A minibinder against the bacterial cell division protein ZapA

Target, ZapA: MQQLVTIELFGQTFTFTSESEAIGAKDVVDFLVREVTKVEKQLKNQSAHISKLVILLLAALNIVNEHMELKKNHSILLENISSRSEDLLQLLDNRVKSNPSKMMQVEIS

Starting binder, 84 residues: DSITISAILAALMRLFSSDDMDRFEKALVLALILILRLFMEEEDEEEDDEEDEEEKERLLEAAIRRFASMMSPDHRREFERLLS

Computed backbone of the complex, before any changes:
Amino acid sequence: MQQLVTIELFGQTFTFTSESEAIGAKDVVDFLVREVTKVEKQLKNQSAHISKLVILLLAALNIVNEHMELKKNHSILLENISSRSEDLLQLLDNRVKSNPSKMMQVEIS
Amino acid sequence: DSITISAILAALMRLFSSDDMDRFEKALVLALILILRLFMEEEDEEEDDEEDEEEKERLLEAAIRRFASMMSPDHRREFERLLS
């Protein structure tokens, strides 16, 4: 069973397959399209034609900058994101769940 | 030289399916996927009037480096493993 993620940018439709559910993908797509549109509008004031690749690269850089600003403004959140990555690693490698499930091949009866 | 781009693309598509990423990280991964797809298709209007393909490669590398700086060390290691 596959999920198709569809993105409409530059008058084109881009698709790729994903195992994840479409639920989170739509929010991500909408967010990306919004950021790209912002860049297009800003550059449209200055130039008649601009490379799609450059627009995407600028939008990606804007997303990075926004994310890093949020991390800086949320120093506790930065620790939570690092702890979240650590939590995910600990959940996967959880002392009880990941270790016991791999080492606890002791029968369960 | 461009074969590694396909590997990067495959790895990015796997990362996008991860439940570990927040909205910003997934949007960045998605943007990188699209950038790589456009770079591989070479469809910038069938005219390489981008003045300089070196500039495109530099911008792509800059975007990837920025993305890597957002990754946790463990996600970066996993990404590099997927590329091997």

The site on ZapA combines strand residues I7, F14 and F16 with two largely hydrophobic helical stretches, V28 to L32 and K52 to L70. The binder lays its second helix across this surface, supported by its first and third helices, and makes hydrogen bonds to target T15, S18 and H67.

All structures and outcomes here come from computation rather than experiment. Each variant carries mutations in the binder and is compared with the reference, the best design so far, initially the starting sequence.

1. R66→N with S72→T ranks about level with the reference, which stays. In the third helix, asparagine touches target L61 as arginine does, so that contact apparently needs no positive charge. Loop position 72 has no lasting contact with ZapA in either form.

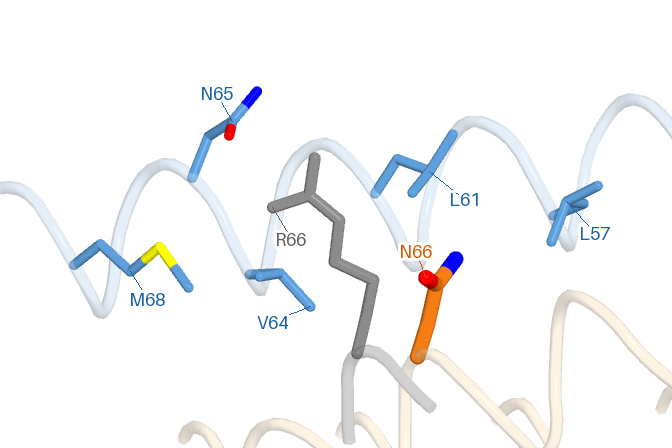
R66→N near target L57, L61 and V64, with the old side chain gray, the new one orange and target residues blue. Only one of the repeated predictions is pictured each time, with dashes for its possible hydrogen bonds; the description keeps to bonds found in a majority of the models.

2. D20→E with L38→G ranks lower and is dropped. In the reference, loop residue D20 makes no stable target contact, while L38 in the second helix rests against target F14, K52 and L56. The variant cannot be placed reliably. Glycine removes that side chain and tends to loosen helices, either of which could explain the loss.

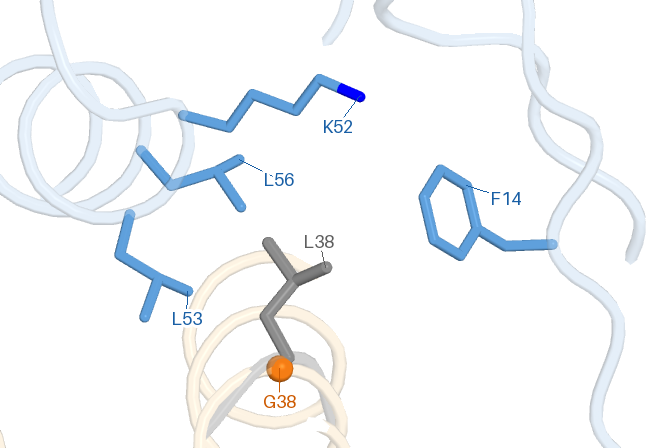
L38→G beside target F14, K52, L53 and L56.

3. With L30→E and D74→Q, the modelled interface deteriorates sharply, and both are discarded. Binder L30, in the second helix, sits among target I7, F16, V29 and L32, whereas D74 in the fourth helix has no regular partner on ZapA. No dependable binding arrangement emerges, probably because burying a carboxylate in this nonpolar pocket is costly.

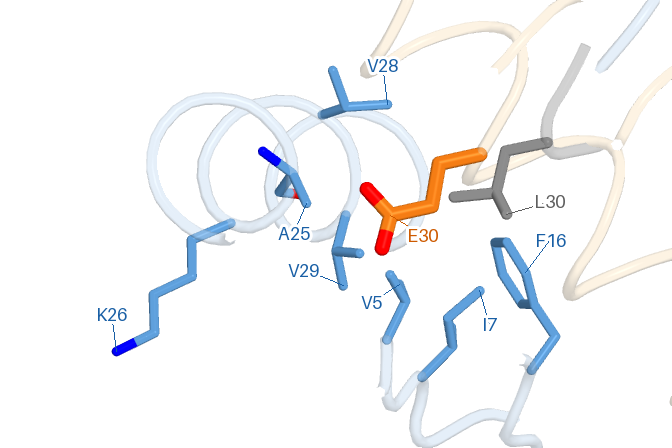
L30→E, superimposed on the earlier design's pose, among target I7, F16, V28 and V29.

4. K26→L and F39→L leave the ranking essentially unchanged and are not kept. Within the second helix, L26 covers target V28 as the lysine does, and L39 turns a glancing contact with target L53 into closer packing. Neither leucine brings an evident net gain.

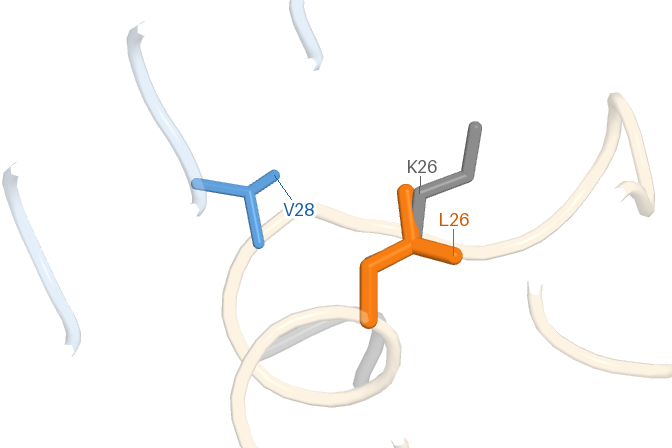
K26→L next to target V28.

5. The variant with D20→E and F24→H ranks about the same, so the reference stands. Position 20 still does not engage ZapA. Early in the second helix, histidine keeps the phenylalanine's contacts with target F31, E66 and H67 and trades target L70 for I63, while binder A31 loses target L32. A smaller, more polar ring seems acceptable here.

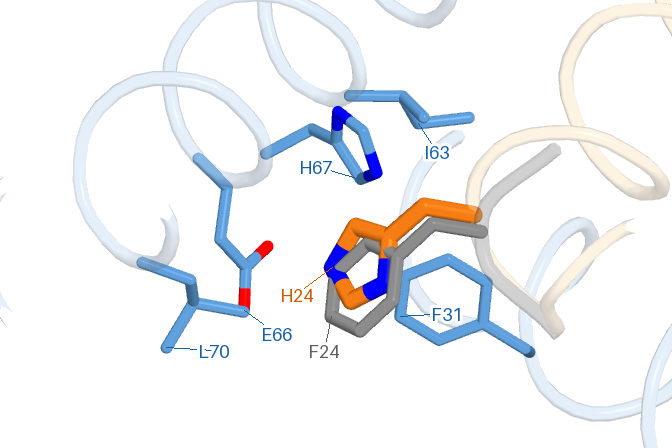
F24→H among target F31, I63, E66, H67 and L70.

6. A27→D with L60→F ranks far lower and is set aside. Binder A27 presents its methyl group to target F31, while L60 in the third helix has no stable target contact. The variant's placement is uncertain. Aspartate plausibly brings too much bulk and charge against the aromatic ring, although F60 could also disturb the binder's fold.

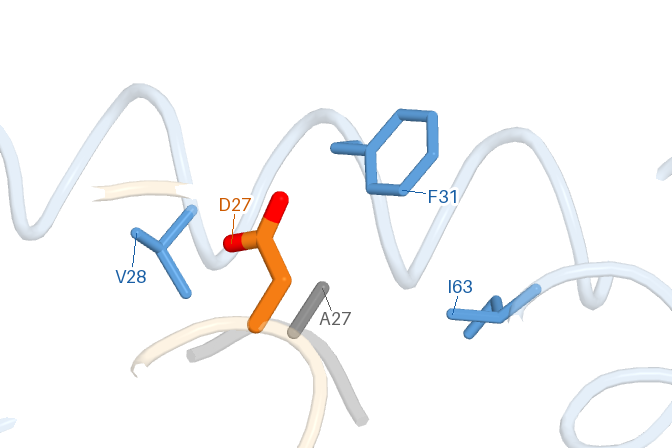
A27→D near target V28, F31 and I63.

7. L59→M and L60→I make no appreciable difference, and the reference is retained. Methionine takes over the leucine's contact with target L57, and binder position 60 remains uninvolved. This part of the third helix appears to accept conservative hydrophobic exchanges.

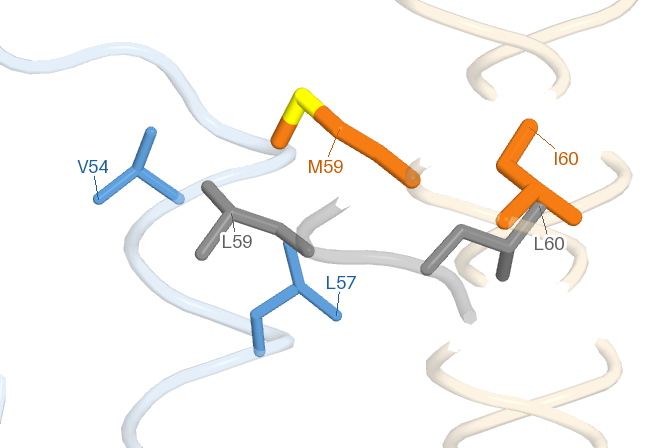
L59→M and L60→I with target V54 and L57.

8. F24→H with I35→M ranks higher and becomes the reference. Histidine again exchanges target L70 for I63. In the second helix, M35 meets target L53, L56 and L57, just as isoleucine does. Since variant 5 includes the same histidine without a gain, the flexible methionine may fit these leucines better, but it is not tested alone and its unchanged partners do not explain the result.

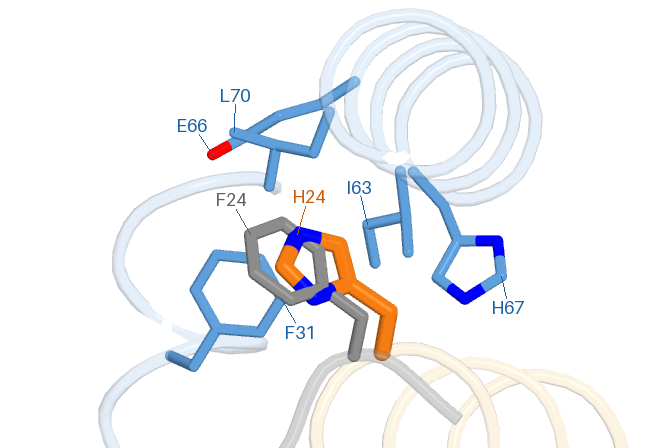
F24→H with target F31, I63, E66, H67 and L70 around it.

9. The modelled interface improves with L28→N and E41→R, and both are carried forward. Both lie in the second helix. Binder L28 touches target A60, I63 and V64, of which asparagine keeps only I63. Arginine merely grazes target Q12, to which glutamate makes a hydrogen bond. Elsewhere, binder L30 gains target V28 and binder M70 loses target H67. These changes, mostly losses, leave the improvement unexplained.

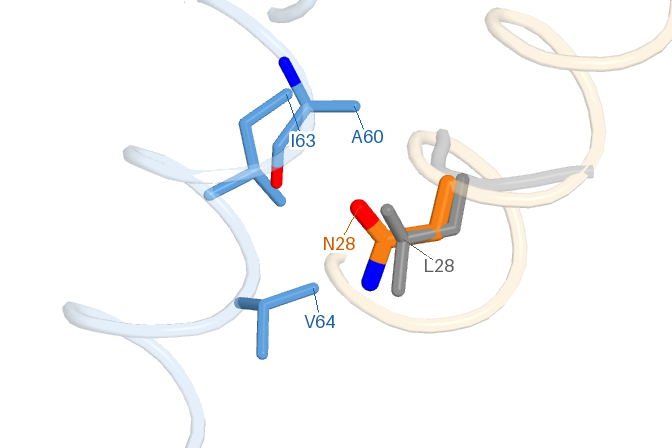
L28→N beside target A60, I63 and V64.

10. R23→K with E25→L ranks lower and is not adopted. At the start of the second helix, lysine preserves the salt bridge to target D27 and escapes the like charge of target R34, but moves from target F31 to V28. Leucine gives up the glutamate's contact with target H67. Binder S17, D22 and R37 also lose hydrogen bonds, respectively to the target's E19 backbone, H67 and T15 backbone, suggesting that the binder sits less well overall.

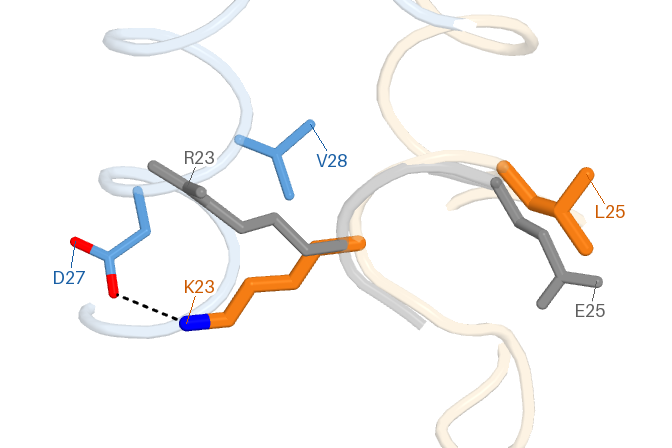
R23→K and E25→L near target D27 and V28, with the old binder superimposed on the new pose.

11. S17→D together with R37→Q ranks higher, giving a new reference. In the first helix, aspartate retains serine's hydrogen bonds to target S18 and the E19 backbone and adds bonds to target S20, including its backbone. This network may outweigh repulsion from target E19. Glutamine preserves arginine's contacts with target F14 and the T15 backbone. Binder R41 gains a bond to the backbone of target T13, while binder L30 loses target I7.

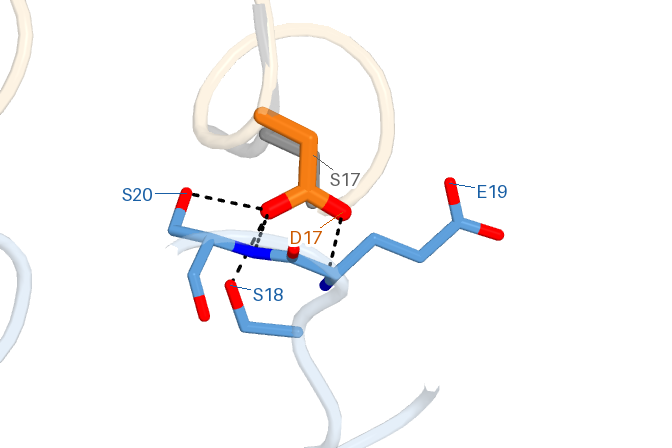
S17→D alongside target S18, E19 and S20.

12. With L34→H and L38→F, the design ranks far lower, and the reference holds. Binder L34 lies against target I7 and F14, and binder L38, a helical turn away, against target F14, K52 and L53. The variant has no trustworthy placement. A polar histidine in a hydrophobic patch, crowding by the rigid phenyl ring, or both could be responsible.

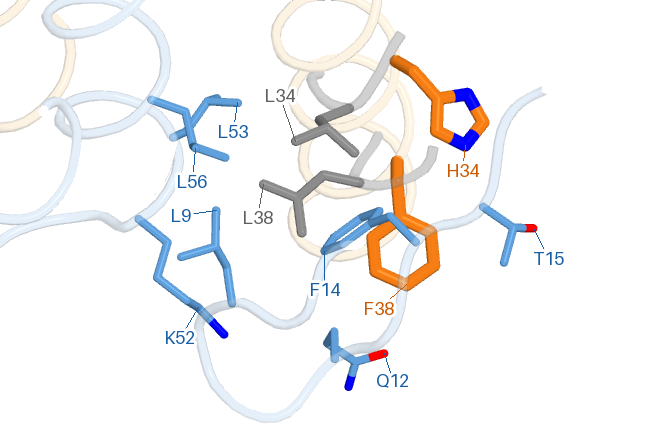
L34→H and L38→F near target L9, F14, K52, L53 and L56.

13. A7→K and A63→I improve the modelled interface and enter the reference. Position 7, in the first helix, has no persistent target contact before or after. In the third helix, A63 brushes target L57 and its replacement brushes target L53, with which binder K56 loses contact. The contacts offer no clear reason for the gain.

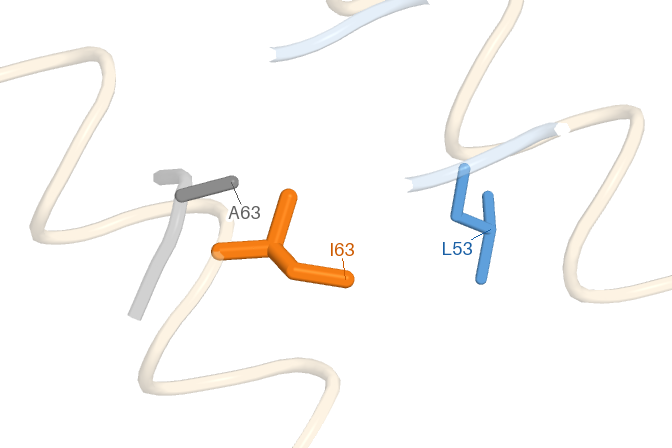
A63→I near target L53, with the old binder overlaid on the new pose.

14. H24→L with L30→R ranks much lower and is rejected. In the reference, binder H24 contacts target F31, I63, E66 and H67 and forms a hydrogen bond to that glutamate, which leucine cannot do. Binder L30 nestles among target F16, V28, V29 and L32. The variant's orientation is unresolved, but together with variant 3 it suggests that this pocket resists charge of either sign.

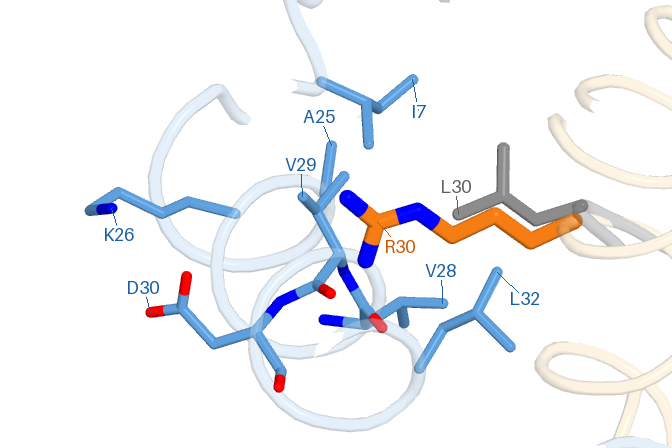
L30→R, overlaid on the earlier design's pose, among target I7, V28, V29 and L32.

15. F16→R and D22→L make the modelled interface deteriorate severely, and neither is kept. The binder's F16, in the first helix, fits against the target's F16, S18, A25 and V28. Binder loop residue D22 makes a hydrogen bond to target H67. No reliable complex is predicted, perhaps because the pair both puts charge on a mostly nonpolar surface and removes a hydrogen-bonding group.

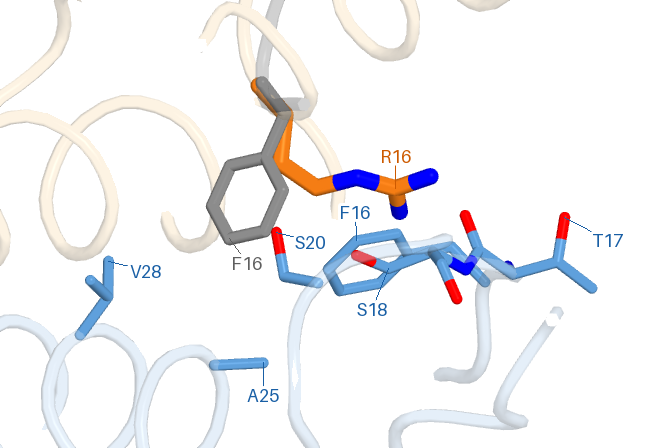
Binder F16→R, placed on the earlier design's pose, near target F16, S18, A25 and V28.

16. M35→F with E42→M ranks on a par with the reference, which remains in place. Phenylalanine keeps target L53 and L56 but loses L57. Late in the second helix, M42 settles against target L53, which glutamate only skims. Binder F39 also gains target L53, and binder R41 bonds to target Q12. The gains and the loss may cancel.

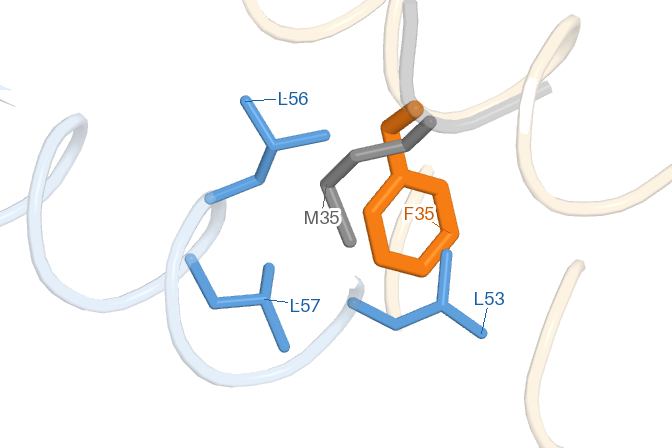
M35→F against target L53, L56 and L57.

17. The variant carrying L38→E and R66→S ranks higher and takes over as the reference. Glutamate gives up leucine's contacts with target F10 and F14, still lies along target K52 and L53, and adds a salt bridge to that lysine and a hydrogen bond to target Q12. Serine loses arginine's faint contacts with target L57 and L61. Binder R41 shifts from target T13 and F14 to Q12. The polar pairing at position 38 is a plausible source of the gain, though the mutations are not separated.

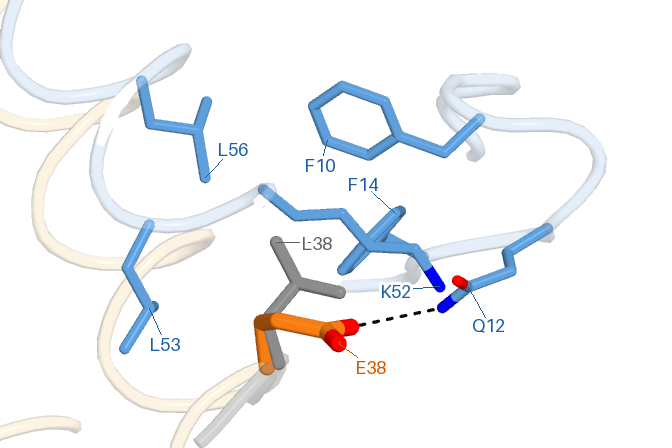
L38→E among target F10, Q12, F14, K52 and L53.

18. F39→L with F67→L ranks far lower and is discarded. Binder L39 again closes in on target L53, as does binder L59. In the third helix, however, L67 loses the phenylalanine's hold on target L57 and A60. Binder Q37 also loses target F14, and binder E38 and R41 lose target Q12. Since F39→L is tolerated in variant 4, removing the ring at position 67 is the likelier cause.

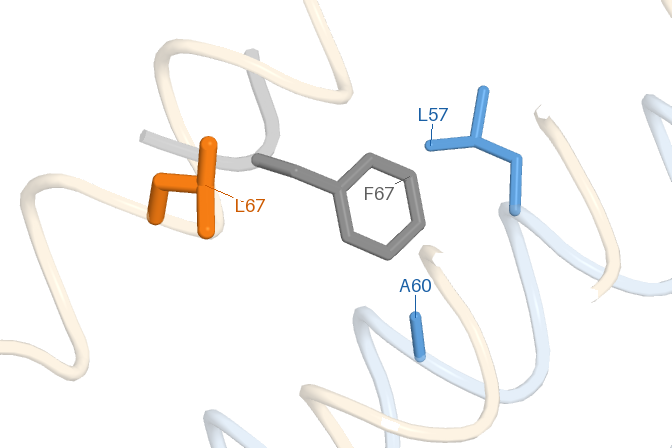
F67→L beside target L57 and A60.

The best design is variant 17, which ranks far higher than the start and has a confidently predicted interface. It carries A7→K, S17→D, F24→H, L28→N, I35→M, R37→Q, L38→E, E41→R, A63→I and R66→S.

Final binder: DSITISKILAALMRLFDSDDMDRHEKANVLALILMLQEFMREEDEEEDDEEDEEEKERLLEAIIRSFASMMSPDHRREFERLLS

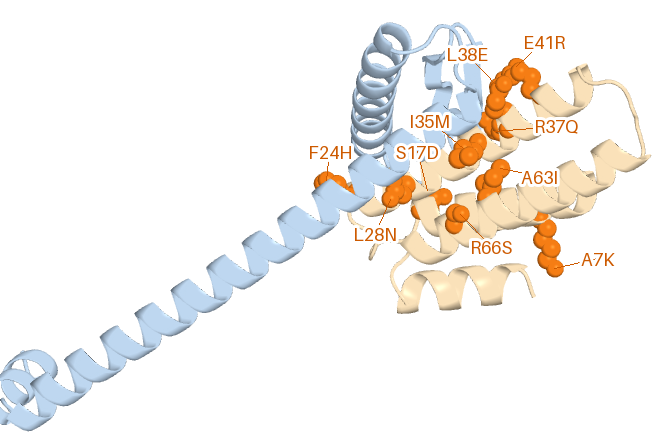
The final complex, with ZapA pale blue, the binder pale orange and side chains that differ from the start as orange spheres.

Against ZapA, the predictions favor a hydrophobic core centered on the binder's second helix: a small A27 against target F31, L30 among target F16, V29 and L32, L34 against target I7 and F14, and M35 across target L53, L56 and L57. The binder's aromatic F16 and F67 flank this core. Because the mutations come in pairs, each individual preference is an inference.

Around the core, the predictions favor polar side chains with matching partners. Binder D17 pairs with target S18 and S20, binder D22 with target H67, binder R23 with target D27, and binder H24 with target E66. At the other end, binder Q37 bonds to the backbone of target T15, and binder E38 to target Q12 and K52.

The lower-ranking variants argue against charge at binder positions 16, 27 and 30, glycine at 38 and a smaller side chain at 67. They also disfavor H34 combined with F38, and leucine in place of the polar residues at 22, 24 and 25.